Interviewer: The target is a cold shock domain-containing protein from Streptomyces. Its site mixes aromatic rings with acidic and basic side chains, so how does a binder cover the rings while accommodating the charges?

Target: MQEPRAKGLIQYYNVDRGYGFVIPYGSKDPIYFECTAFADGLKIVSEGQQVSFRIVLNDWRHVAEDIQP

Starting 92-residue minibinder: SNEERRAAYDFIKDIQELVKEAAEEEGSEESARKLYEALIKAPSEDSPEEIMEIAFKEIDKSSFSPRIKRRLKKKIRKHLKEALEEIARKLQ

Designer: It presents two helices to the target's strands and loops. All structures and outcomes here are computed, not measured.

Interviewer: What does Arg6Lys/Tyr9Arg/Lys13Glu do to the binder's first helix?

Designer: Arg6 pairs with the target's Glu47, Tyr9 lies against its Tyr12 and Phe21, and Lys13 sits near its Arg17. The mutant comes out behind in the prediction. Glu13 pairs with the target's Arg61, but Lys6 loses the salt bridge and Arg9 loses a hydrogen bond to the target's Gln11. Those losses may outweigh the gain.

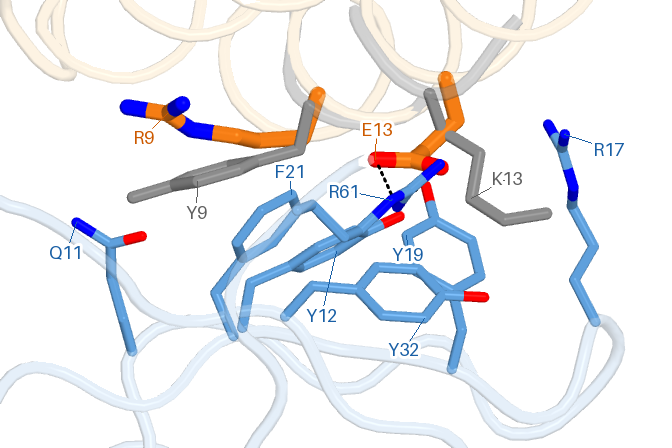
Tyr9Arg/Lys13Glu near the target's Tyr12, Phe21 and Arg61, with old side chains gray, new ones orange and target residues blue. Only one of the repeated predictions is pictured each time, with dashes for its possible hydrogen bonds; the text goes by what most predictions agree on, which may be fewer bonds.

Interviewer: And Tyr9Ser/Asp14Lys/Glu17Asp?

Designer: Beside Tyr9's ring contacts, Asp14 and Glu17 pair with the target's Arg17 and Arg61, respectively. This falls far behind in the prediction, with no reliable placement. Removing a ring and facing arginine with lysine could both hurt.

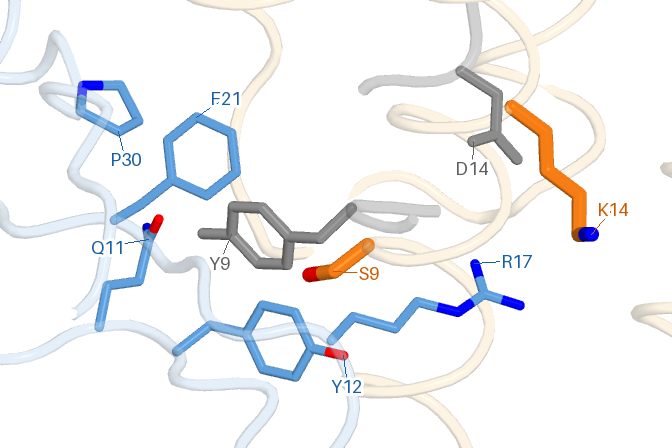
Tyr9Ser/Asp14Lys with the target's Tyr12, Arg17 and Phe21.

Interviewer: What about Tyr36Phe/Lys41Gln, on the second helix?

Designer: Tyr36 touches the target's Trp60 and Arg61 and hydrogen-bonds to its His62 backbone; Lys41 pairs with its Asp29. The prediction comes out level, so the starting sequence remains the working design. Phe36 keeps the packing and Gln41 hydrogen-bonds to that aspartate, suggesting the hydroxyl and charge are dispensable.

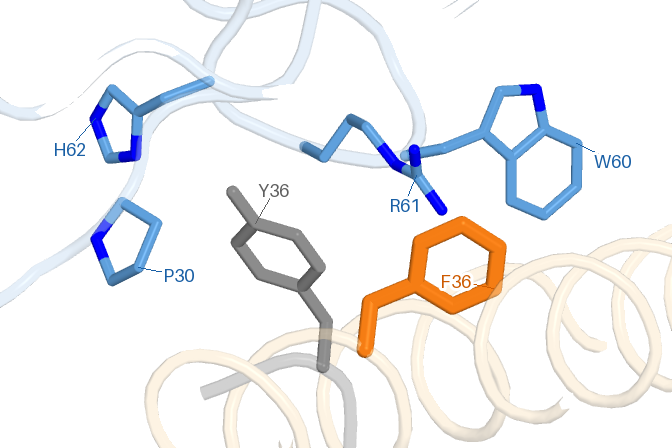
Tyr36Phe beside the target's Trp60, Arg61 and His62.

Interviewer: How does Lys13His/Pro43Ile fare?

Designer: Lys13 rests against the target's Tyr19 and Tyr32, close to its positive Arg17; Pro43 has no lasting contact. The mutant comes out ahead in the prediction and becomes the working design. His13, probably neutral, keeps both tyrosine contacts without the repulsion, while Ile43 reaches the target's Pro30. Either could explain the gain.

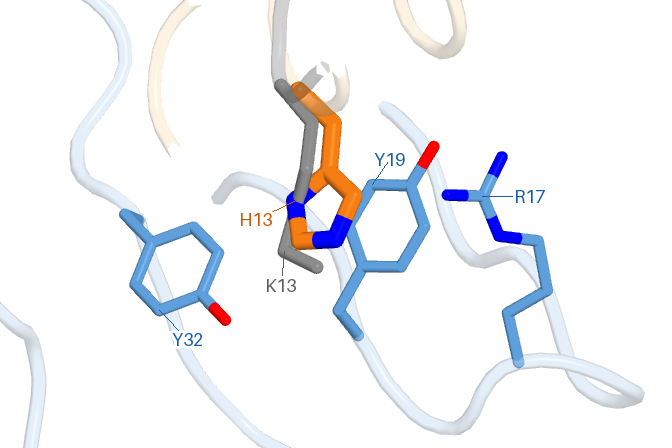
Lys13His among the target's Arg17, Tyr19 and Tyr32.

Interviewer: Next, Tyr9His/Asp10Trp/Tyr36Gln?

Designer: Both tyrosines cover target rings, and Asp10 hydrogen-bonds to the target's Tyr12, Asn14 and Tyr19. The prediction puts this far behind, without a dependable binding arrangement. Tryptophan cannot accept hydrogen bonds as a carboxylate does, though losing the tyrosines may matter as much.

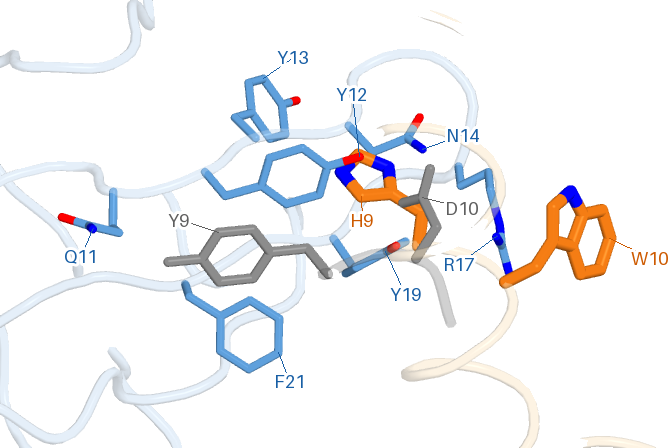
Tyr9His/Asp10Trp, overlaid on the earlier design's pose, near the target's Tyr12, Asn14 and Tyr19.

Interviewer: And Gln16Gly/Glu29Leu?

Designer: Gln16 touches the target's Trp60 and hydrogen-bonds to its Arg61; Glu29 sits near its similarly charged Asp59. This comes out ahead in the prediction, and both substitutions join the working design. Gly16 only grazes the tryptophan, but Leu29 lies against it and the aspartate. Trading repulsion for nonpolar contact is a plausible, unisolated cause.

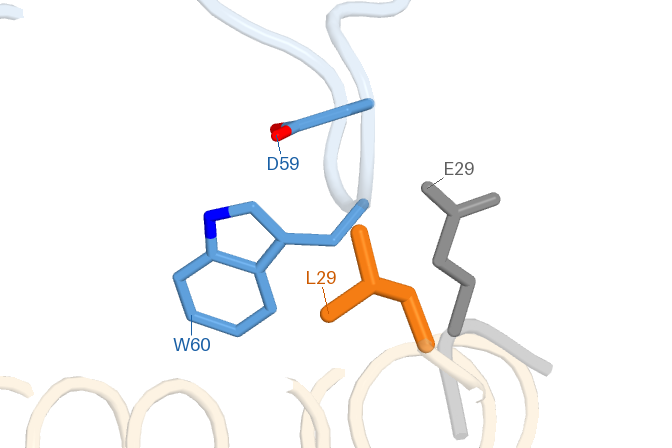
Glu29Leu beside the target's Asp59 and Trp60.

Interviewer: What happens with Leu29Lys/Asp46Lys?

Designer: Leu29 has those new contacts, while Asp46, in a binder loop, has no persistent partner. The prediction is about unchanged, and the working design stays. Lys29 touches the target's Asp59 but not its Trp60, and Lys46 finds no partner. Avoiding negative charge at position 29 may matter more than having leucine.

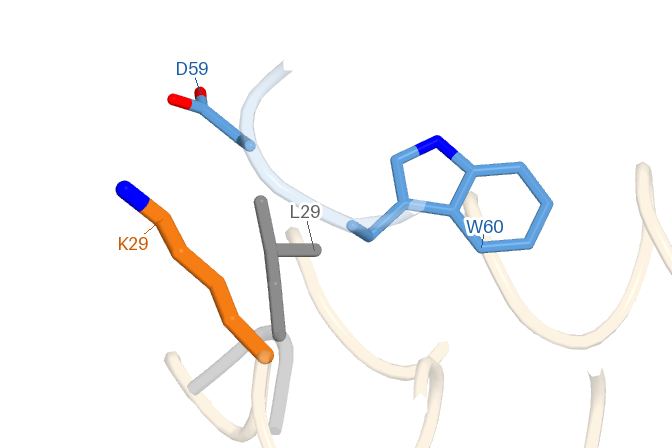
Leu29Lys with the target's Asp59 and Trp60.

Interviewer: Arg5Lys/Asp10Leu?

Designer: Arg5 bonds to the target's Gln11 backbone and Glu47, and Asp10 holds its hydrogen-bond network. The pair comes out behind in the prediction. Lys5 makes no consistent contact, and Leu10 merely brushes the aspartate's former partners. Both positions probably need precise polar geometry.

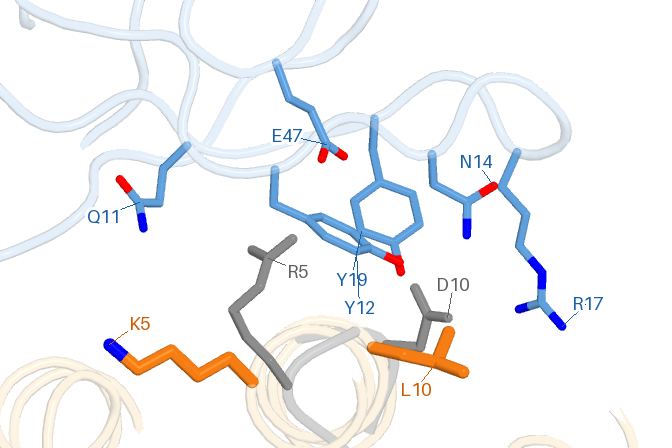
Arg5Lys/Asp10Leu near the target's Gln11, Tyr12, Asn14, Tyr19 and Glu47.

Interviewer: How about Glu17Ser/Arg33Met?

Designer: Glu17 pairs with the target's Arg61; Arg33 bonds to its Asp59 backbone and touches its Trp60. The mutant finishes level in the prediction and is not kept. Ser17 loses contact, Met33 retains the tryptophan, and the binder's Lys20 gains a salt bridge to the aspartate, perhaps compensating.

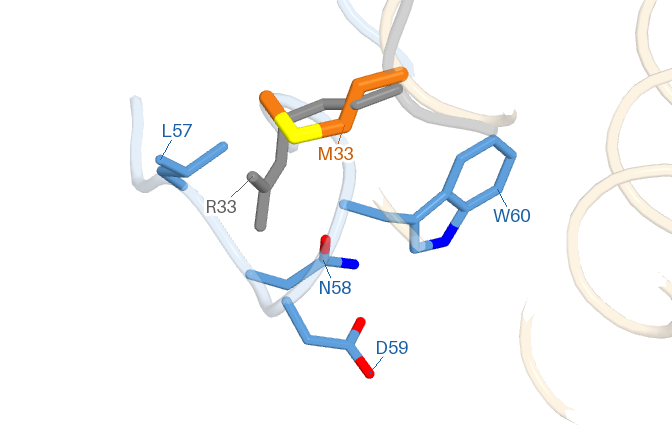
Arg33Met beside the target's Asp59 and Trp60.

Interviewer: And His13Ser/Asp14Pro?

Designer: Both original residues bond to the target's Arg17, and His13 also touches its Tyr19 and Tyr32. In the prediction, this lands far behind. Ser13 keeps only the Tyr19 contact, and Pro14 loses the salt bridge. Proline may also distort the first helix.

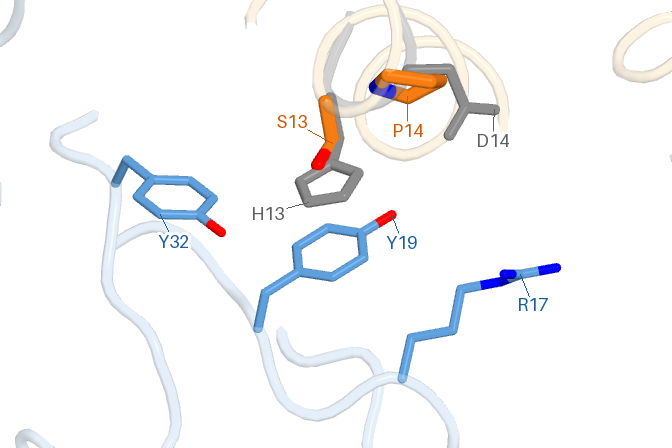
His13Ser/Asp14Pro near the target's Arg17, Tyr19 and Tyr32.

Interviewer: What of Asp10Tyr/His13Tyr/Leu29Asn?

Designer: Asp10 and His13 meet around the target's Tyr19, while Leu29 covers its Trp60. The mutant comes out far behind in the prediction. Tyr10 engages the target's Arg17 instead of the original network, Tyr13 loses its contact with the target's Tyr32, and Asn29 leaves the tryptophan. The larger rings may fit poorly.

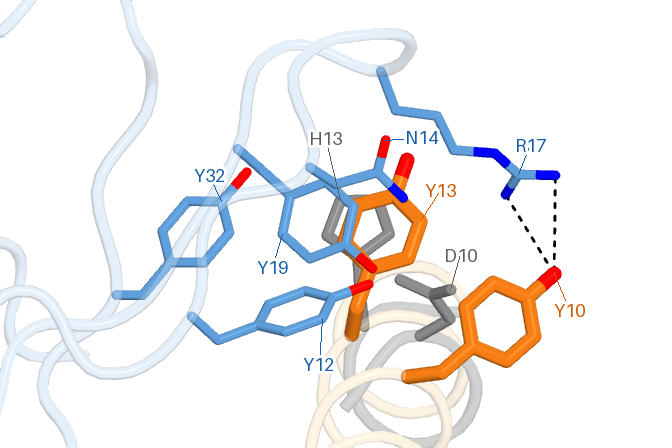
Asp10Tyr/His13Tyr among the target's Tyr12, Asn14, Arg17, Tyr19 and Tyr32.

Interviewer: Arg6Met/Tyr9Ala/Arg33Asp?

Designer: Arg6 bonds to the target's Tyr13 backbone and Glu47, Tyr9 spans its Gln11, Tyr12, Phe21 and Pro30, and Arg33 bonds to its Asp59 backbone. The prediction places this far behind. Met6 and Ala9 touch only the target's Tyr12, and Asp33 only its Trp60. Lost ring coverage and polar bonds probably both contribute.

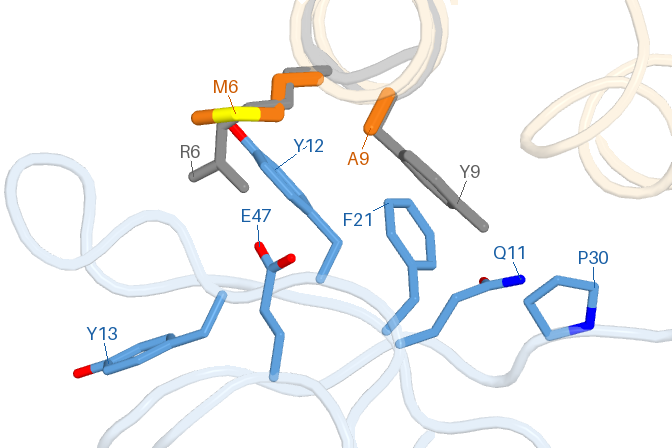
Arg6Met/Tyr9Ala with the target's Tyr12, Phe21 and Glu47.

Interviewer: And Val19Leu/Lys20Val?

Designer: Val19 has no regular target contact; Lys20 lies against the target's Trp60. This comes out behind in the prediction. Val20 still touches that ring and Leu19 stays clear, so the local contacts explain little. Elsewhere, the binder's Glu17 loses its salt bridge.

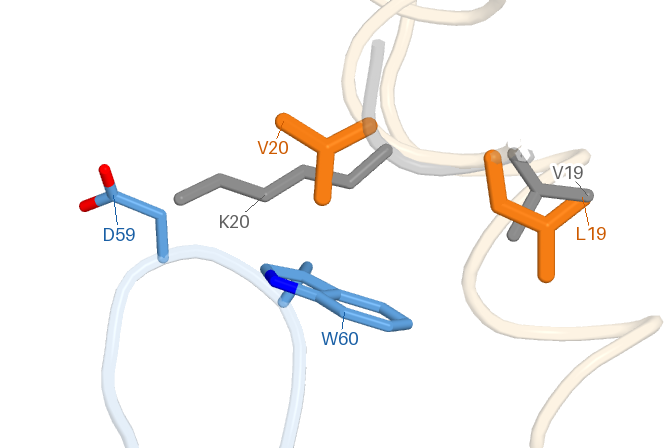
Val19Leu/Lys20Val near the target's Asp59 and Trp60.

Interviewer: What does Arg6Val/Ala32Pro do?

Designer: Arg6 touches the target's Tyr12 besides making its polar bonds, and Ala32 touches the target's Trp60. The mutant falls behind in the prediction. Both ring contacts survive, but Val6 cannot form arginine's bonds. Pro32 may disturb the second helix, where neighboring residues lose contacts.

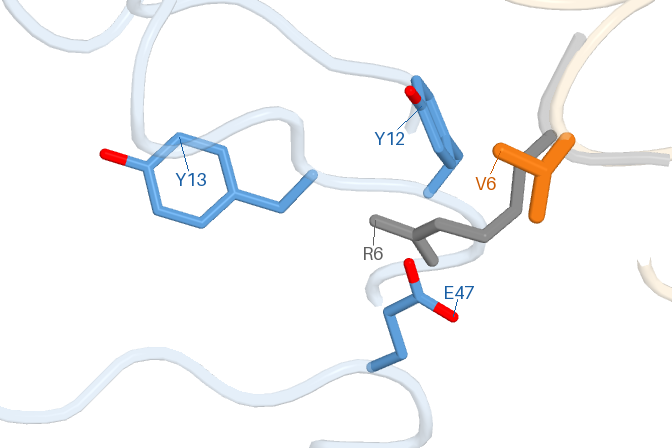
Arg6Val beside the target's Tyr12, Tyr13 and Glu47.

Interviewer: His13Lys/Gly16Gln/Leu29Glu?

Designer: His13 hydrogen-bonds to the target's Arg17, Gly16 skims its Trp60, and Leu29 sits against that ring. Restoring these starting residues comes out behind in the prediction. Gln16 regains its contacts, but Lys13 again faces a positive charge and Glu29 hardly reaches the tryptophan. Ile43 is still present, so it does not account for the earlier gains alone.

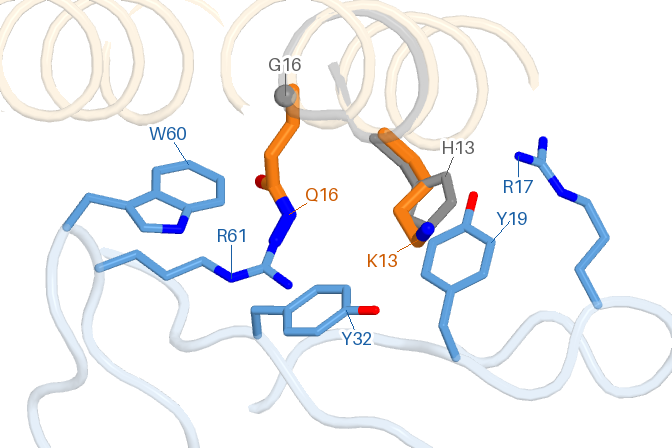
His13Lys/Gly16Gln with the target's Arg17, Trp60 and Arg61.

Interviewer: And Ala7Gly/Tyr9Phe/Tyr36Trp?

Designer: Ala7 has no stable contact, Tyr9 covers target rings and hydrogen-bonds to the target's Gln11, and Tyr36 touches its Trp60 and Arg61. The mutant comes out ahead in the prediction and becomes the working design. Gly7 stays clear, and Phe9 keeps most of the packing without the hydroxyl. Trp36 additionally reaches the target's Phe21 and Tyr32. That broader coverage is a likely reason, though no mutant tests it alone.

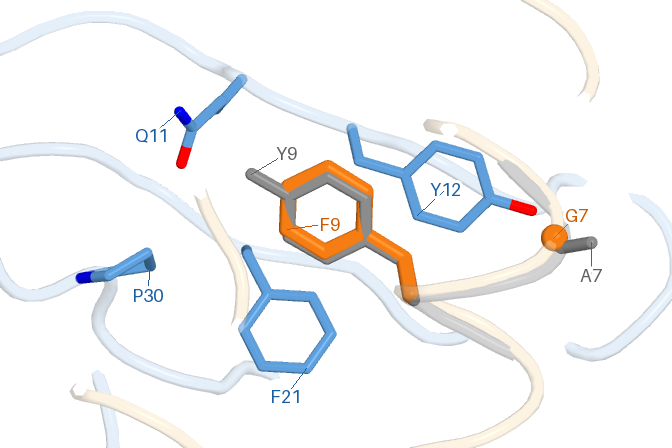
Ala7Gly/Tyr9Phe near the target's Gln11, Tyr12, Phe21 and Pro30.

Interviewer: Which design leads overall?

Designer: That one, carrying Ala7Gly/Tyr9Phe/Lys13His/Gln16Gly/Glu29Leu/Tyr36Trp/Pro43Ile. It comes out far ahead of the start in the prediction, with a confidently modelled interface.

Final sequence: SNEERRGAFDFIHDIGELVKEAAEEEGSLESARKLWEALIKAISEDSPEEIMEIAFKEIDKSSFSPRIKRRLKKKIRKHLKEALEEIARKLQ

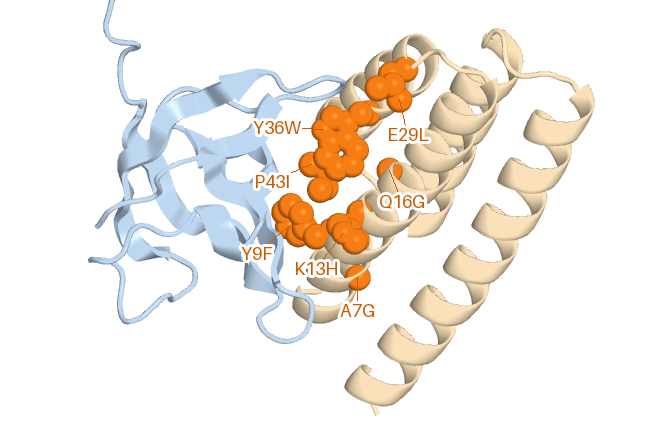
The final complex, with the target pale blue, the binder pale orange and side chains differing from the start as orange spheres.

Interviewer: So what does this target want?

Designer: The predictions favor large aromatics at binder positions 9 and 36, covering the target's Tyr12, Phe21, Tyr32 and Trp60; their hydroxyls appear unnecessary. They favor Arg5 and Arg6 facing the target's Glu47, Asp10 in its hydrogen-bond network, and His13 and Asp14 beside its Arg17. Leucine or lysine suits binder position 29, and Ile43 adds nonpolar contact, while positions 17, 33 and 41 tolerate some change.

Most of these readings come from combined substitutions. With that caution, the predictions argue against small or charged residues at binder position 9, bulky replacements for Asp10, prolines within the contacting helices, and like charges facing the target's Arg17 or Asp59.